# A minibinder for phosphoribosylpyrophosphate synthetase

A leucine sits where a short helix gives way to a strand, with an aspartate on either side. It marks the site considered here on phosphoribosylpyrophosphate synthetase from Bacteroidota, and our binder is a helical protein of 91 residues. All structures and binding effects described here are computed, not measured.

Target sequence: MKNYNSLNDALKDLRQRGYTANFKTQKVCLYCGDLDMRLDPQDFNVDESYRFPENINGVSCLLLAITSSGGLKGTLLDDYNTGPANINEAMMEKLNAHIQHAISG

Starting binder: GAKKKILKLLKKYAKKFGKYNSRAEYKTKQFLQFAKRAQSKSLAMLKLKFKYNLIQLMHNLRKYLPKYKKEVEKFEKELEKLIEEYLKENQ

Predicted structure:
């Protein structure tokens, strides 16, 4: 994993490295709107993860580099203020969302 | 046109694969729903949508139907031919 000074730098580098699809979370899958493509938990892996502290209002974001089992590479930018309020257990295990126990603890 | 043939083929093979493996049936039906709704103002984007969704489908079918390689290959060839025909209709 690399150290990036900003979200924009991370996104630029990841896109240059082929992570060009844009994913968003849904309750049971990842969705790529540009391709109308759904990836169930078994259909993807998280290659890299980055967390960026954002401004003083306390909102941070999680940036994931993701590869589908079929080879599609993309990013997931998860902002707790705009992310799904509830994802199922299988999606939680794949997205590693609880691995940062500082949020829960 | 070719879109109706694609949907008919997908319905046929979803049922056929479902006799062997319910996950294969699910993935084929997932592609069926994609194919029903697929559209784009750009032929290049429509090609891209079909390309990546097909790659993912075939990866999953090979994973779930390892004992049925010939049937999966036949399905892939038939589906690719119909997709190519459909894309030519949208030039």
């Amino acid at each position: 994993m690399k150290n990036y000074n900003s979200l924009n730098d991370a996104l630029k580098d990841l896109r240059q490295r082929g992570y060009t699809a844009n994913f968003k979370t849904q309750k049971v899958c990842l969705y790529c709107g540009d391709l109308d493509m759904r990836l169930d938990p078994q259909d993807f892996n998280v290659d890299e993860s980055y967390r960026f502290p954002e401004n003083i209002n306390g909102v941070s974001c999680l940036l994931l580099a993701i590869t589908s089992s079929g080879g599609l590479k993309g990013t997931l930018l998860d902002d707790y203020n705009t992310g799904p309020a509830n994802i199922n257990e299988a999606m939680m295990e794949k997205l590693n969302a609880h691995i940062q126990h500082a949020i829960s603890g | 046109g070719a879109k109706k043939k694609i949907l008919k083929l997908l319905k046929k093979y979803a049922k056929k694969f479902g006799k062997y493996n319910s996950r294969a049936e699910y993935k084929t039906k997932q592609f069926l729903q994609f194919a029903k709704r697929a559209q784009s103002k750009s032929l290049a984007m429509l090609k891209l949508k079909f390309k990546y969704n097909l790659i993912q489908l075939m990866h999953n079918l090979r994973k779930y139907l390892p004992k049925y390689k010939k049937e999966v290959e036949k399905f892939e060839k038939e589906l690719e031919k119909l997709i190519e025909e459909y894309l030519k209709e949208n030039q």

Each round mutates the template, meaning the best design so far. Mutated positions always belong to the binder.

## Helix 3 along the target's L35 and S69

Round 1 pairs K49Y with I55Y, both on helix 3. K49 rests against the target's L35, the leucine just introduced, and I55 against its G70. With these mutations, the binder is predicted to grip the target far worse. No reliable bound arrangement emerges. Two bulky rings may be hard to accommodate, but their effects cannot be separated.

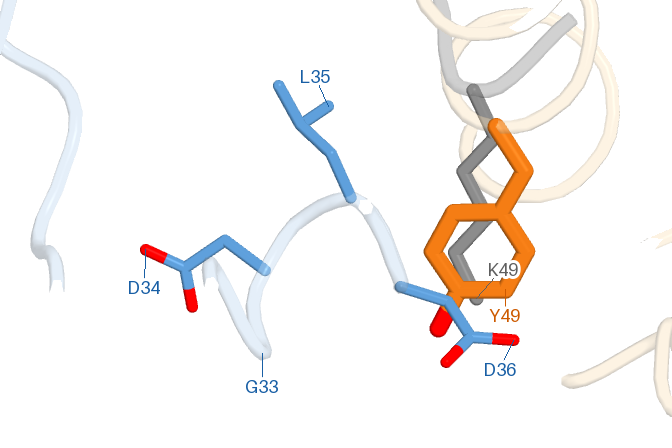
K49Y near the target's G33, D34, L35 and D36, with the old side chain gray, the new one orange and target residues blue. Dashes in these pictures mark polar contacts in a single prediction; only those that persist from model to model count as bonds in the text.

Round 2 combines K49E and N53W. K49 lies against L35, while N53 hydrogen-bonds to that leucine's backbone and touches the target's M37. According to the prediction, the pair makes the binder worse at holding the target. These contacts survive, and W53 adds one with the target's D36, so contacts alone do not explain the loss. Glutamate may be unwelcome near the target's D34 and D36.

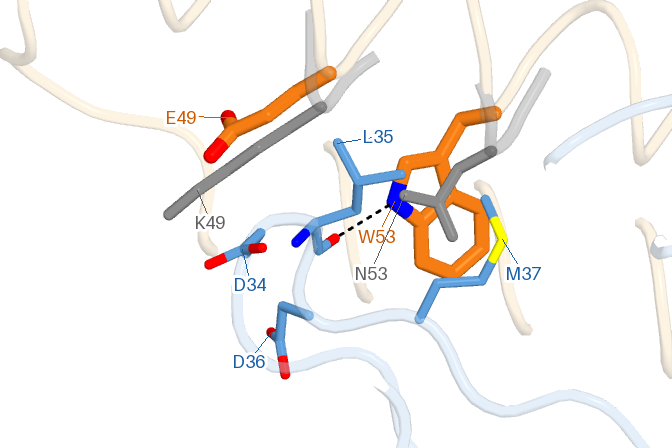
N53W and K49E beside the target's D34, L35, D36 and M37.

Round 3 tries Q56I and N60G. Q56 nestles against the target's M37 and L39 and hydrogen-bonds to S68, S69 and the G70 backbone; N60 only grazes D43 and S69. In terms of predicted binding, this is a step backward from the template. I56 keeps the nonpolar contacts and touches S69, while G60 makes no lasting contact. The missing hydrogen bonds are a plausible cause, though glycine may also weaken the helix.

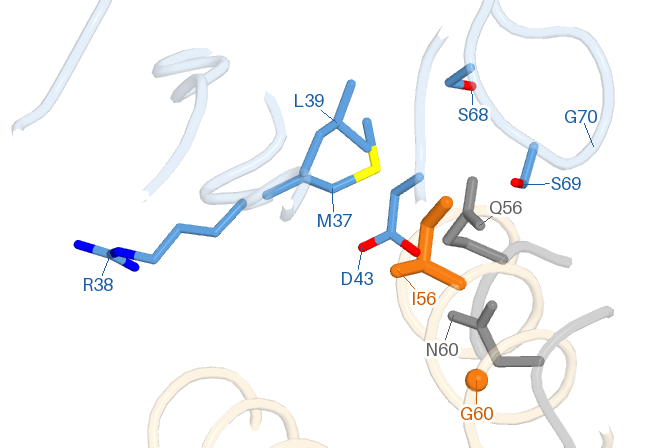
Q56I and N60G with the target's M37, L39, D43, S68, S69 and G70.

## The acidic loop and the central strand

Round 4 makes K27R on helix 2 and L48F on helix 3. K27 forms salt bridges with the target's loop residues D40 and D43, and L48 brushes L35. Given these mutations, the binder is expected to bind far worse. Its position on the target becomes uncertain. The positive charge is preserved, so added bulk at either position is a possible cause.

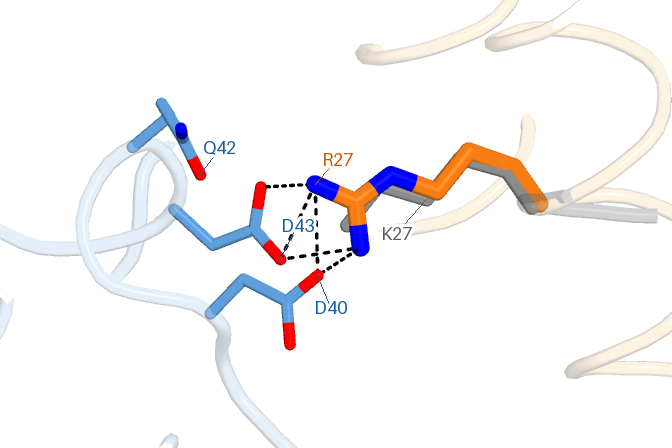
K27R beside the target's D40, Q42 and D43.

Round 5 joins Y52L and N53V. Y52 lies against the target's L35 and L72, and N53 bonds to the L35 backbone and touches M37. Probably, the prediction suggests, this leaves the binder holding on much less tightly. No dependable complex results. Valine's side chain cannot hydrogen-bond and leucine covers less surface than tyrosine, so either could matter.

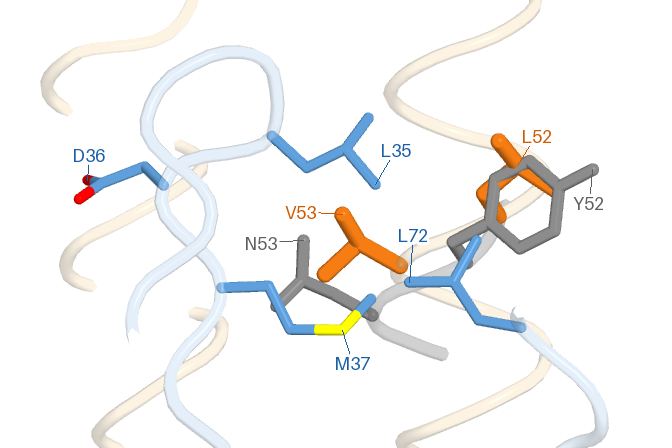
Y52L and N53V with the target's L35, D36, M37 and L72.

Round 6 evaluates R37D and Q56V. The binder's R37 sits near a like charge, the target's R38, while Q56 links the M37 strand to the S69 loop. The resulting binder is predicted to be far looser than the template. It finds no convincing placement. Any relief of repulsion may be outweighed by losing the glutamine's hydrogen bonds, or by bringing an acid near the target's D36.

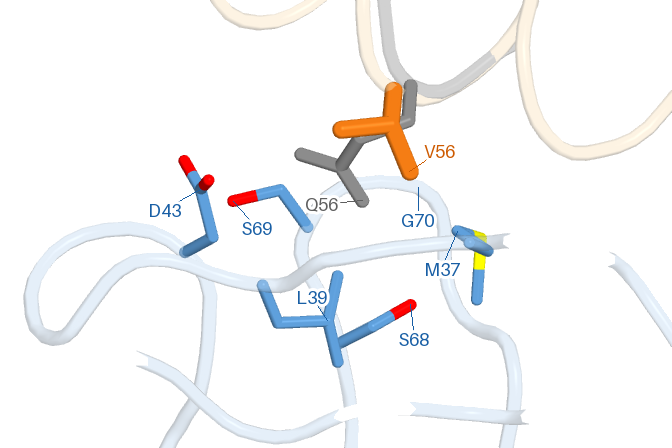
Q56V among the target's M37, L39, S68, S69 and G70.

Round 7 makes Q56R alone, again replacing the glutamine between that strand and loop. With it, the modelled binder grips the target far worse. There is no trustworthy complex to inspect, but the loss belongs to this one mutation. The spot seems to need glutamine's particular size and its ability both to donate and to accept hydrogen bonds.

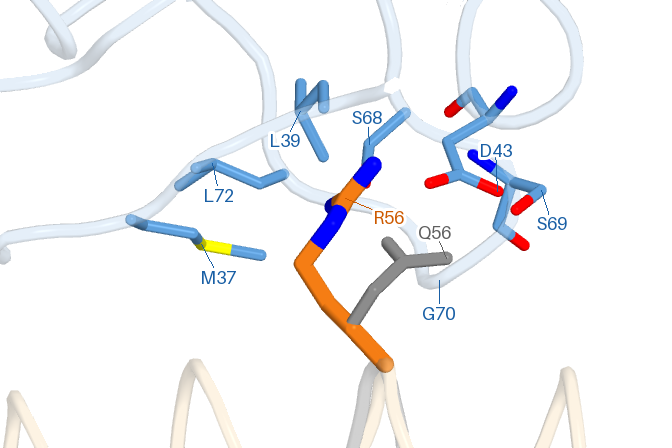
Q56R laid onto the template's pose, near the target's M37, L39, S68, S69 and G70.

## The rim around L35, D40 and S69

Round 8 brings Y26W and K49R. Y26, on helix 2, skims the target's D40, and K49 leans on L35. The prediction makes this binder better at holding the target, and it becomes the template. W26 hydrogen-bonds to D40, while R49 keeps L35 and bonds to the backbone of the target's G33 and D34. Arginine suits the exposed carbonyls at a helix end, though either mutation could supply the gain.

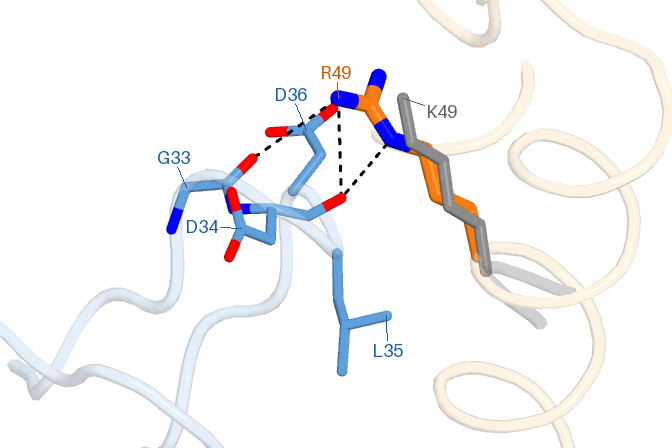
K49R beside the target's G33, D34, L35 and D36.

Round 9 tests H59S on helix 3, where the histidine rests on the target's S69 and G70. In predicted binding, it is an improvement over the template and is carried forward. S59 hydrogen-bonds to the S69 backbone, although the binder's Q56 loses touch with M37. A small side chain may fit this loop more comfortably than a ring.

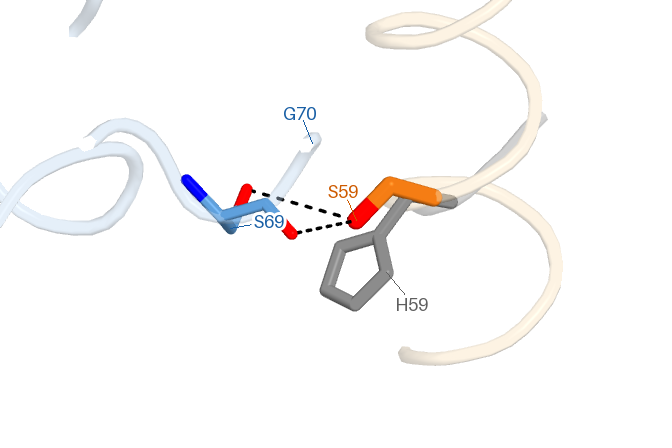
H59S next to the target's S69 and G70.

Round 10 takes Y52L alone, replacing the ring that covers the target's L35 and L72. Given this mutation, the binder will likely bind about the same, by prediction, so Y52 stays. L52 touches only L35, and Q56 regains M37. The ring appears dispensable, which casts suspicion on N53V in round 5, although the template has since changed.

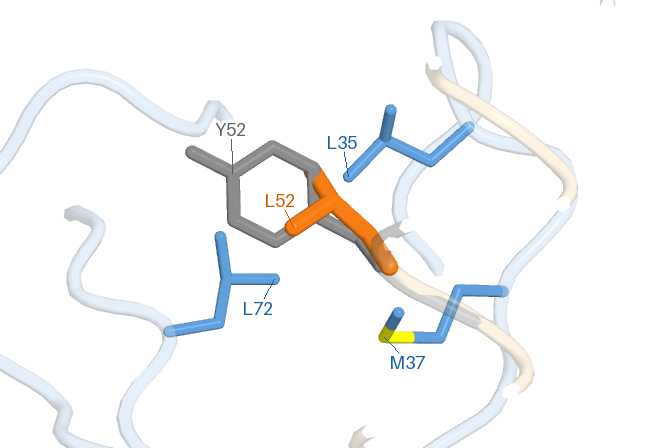
Y52L with the target's L35, M37 and L72.

Round 11 combines W26H and R37D. In this template W26 only grazes the target's D40, while R37 forms a salt bridge with D36 despite the nearby R38. The computed result is a binder that probably holds far less tightly. No credible complex appears. Trading a salt bridge for repulsion from D36 would fit round 6 too, but R37D is not isolated in either.

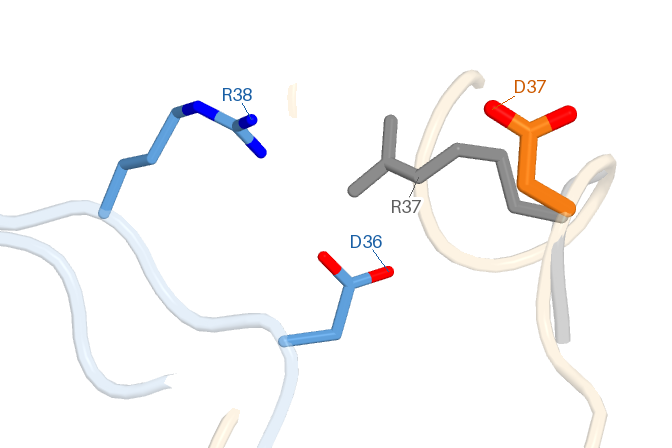
R37D laid onto the template's pose, near the target's D36 and R38.

Round 12 evaluates F34L and S59A. F34, on helix 2, lies against the target's D36, and S59 bonds to the S69 backbone. The result is predicted to bind about as tightly as the template, which is retained. L34 still meets D36, while A59 merely skims S69 and G70. Smallness may matter more at 59 than the hydrogen bond, although R49 regaining its bond to G33 could mask a loss.

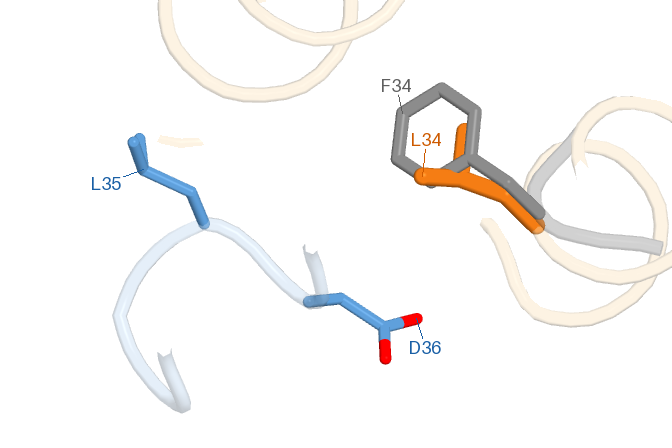
F34L near the target's L35 and D36.

Round 13 introduces K27S and L48Q. K27 pairs with the target's D40 and D43, and L48 now rests on L35. With these mutations, the binder is predicted to grip better, and it becomes the template. S27 only brushes D43, and Q48 only brushes L35. Elsewhere, the binder's R23 forms a salt bridge with D40, W26 settles against R38, and Q56 recovers M37. The gain may come from this rearrangement, with neither mutation individually credited.

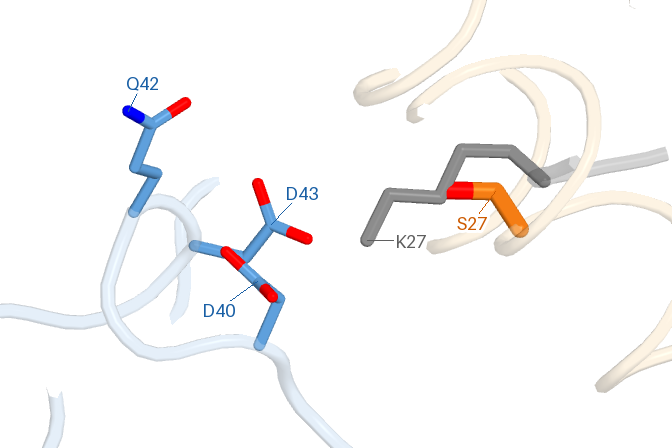
K27S beside the target's D40, Q42 and D43.

## The two target loops

Round 14 pairs Q56A with S59N. Q56 touches the target's M37 and L39 and bonds to S68, S69 and G70; S59 bonds to the S69 backbone. According to the prediction, this binder is far worse at holding the target. N59 keeps its bond, but A56 scarcely reaches M37, and W26 leaves R38. Losing the glutamine is the likelier cause, consistent with its other replacements.

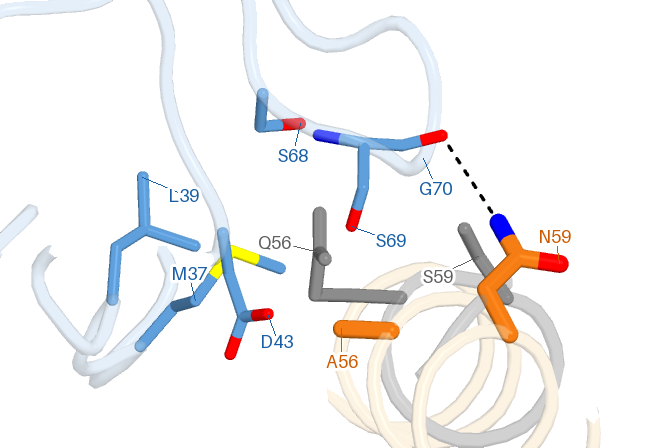
Q56A and S59N with the target's M37, L39, S68, S69 and G70.

Round 15 makes N60H. By now N60 rests against the target's D43 and hydrogen-bonds to both D43 and S69. For predicted binding, this is a large step backward. H60 keeps these contacts, R49 gains a bond to G33, and W26 loses R38. Those changes hardly explain so large a drop; the ring may fit poorly between the loops.

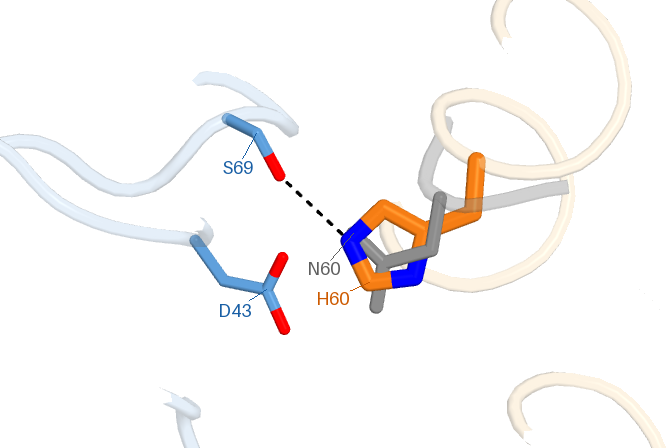
N60H with the target's D43 and S69.

Round 16 tries R23I and R49D. R23, on helix 2, pairs with the target's D40 and touches Q42, while R49 bonds to the D34 backbone and lies on L35. If given both, the binder is expected to bind far worse. It has no well-defined placement. Each mutation removes a positive charge facing an acidic patch, so both may contribute.

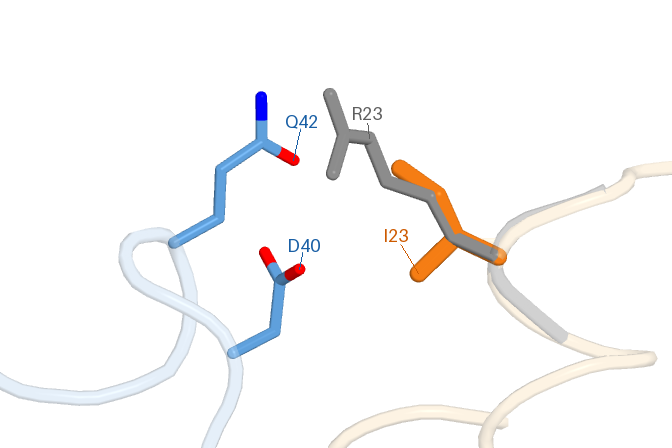
R23I laid onto the template's pose, near the target's D40 and Q42.

Round 17 combines S27M and N60S. S27 grazes the target's D43, and N60 bonds to D43 and S69. Probably this leaves predicted binding about as tight, and the template stands. M27 lightly touches R38, D40 and D43, while S60 keeps only the D43 bond. A new contact between the binder's Y64 and the target's Q42 may offset the loss.

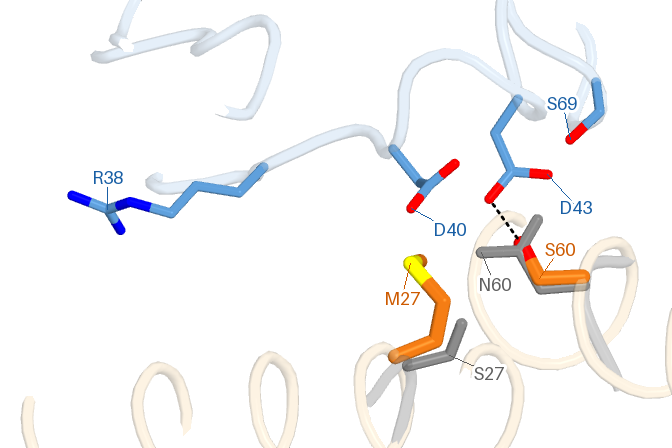
N60S and S27M with the target's R38, D40, D43 and S69.

## What this target wants

The best design comes from round 13 and carries Y26W, K27S, L48Q, K49R and H59S. It is predicted to bind far better than the start, with a confidently modelled interface.

Final binder: GAKKKILKLLKKYAKKFGKYNSRAEWSTKQFLQFAKRAQSKSLAMLKQRFKYNLIQLMSNLRKYLPKYKKEVEKFEKELEKLIEEYLKENQ

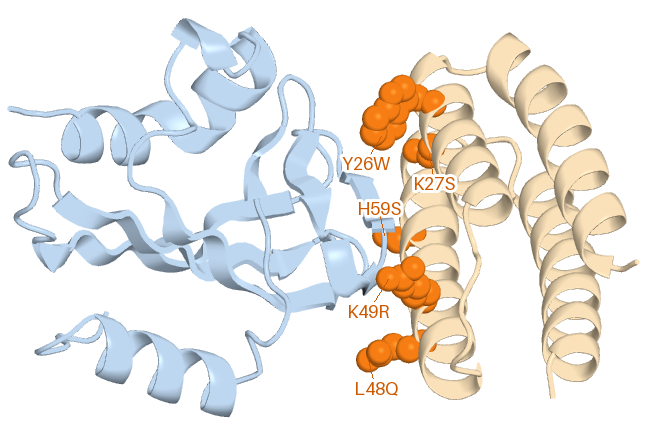
The final complex, with the target pale blue, the binder pale orange and side chains that differ from the start as orange spheres.

The predictions favor glutamine at binder position 56, lying against the target's M37 and L39 while hydrogen-bonding to its S68–G70 loop. Nearby, they favor a small residue at 59 and a compact polar one at 60. Around the target's L35, they favor arginine at 49, a backbone hydrogen bond from N53, and nonpolar cover from 52, where leucine also serves.

The target's acids are met by complementary binder residues: R23 at D40, with W26 alongside, R37 at D36, and K63 and Y64 at D43, though those two are untested. Position 27 need not be charged.

The predictions most directly disfavor arginine at 56 and histidine at 60. On the weaker evidence of paired mutations, they also argue against nonpolar residues at 56, acids at 37 or 49, valine at 53, and added aromatic bulk at 48, 49, 53 or 55.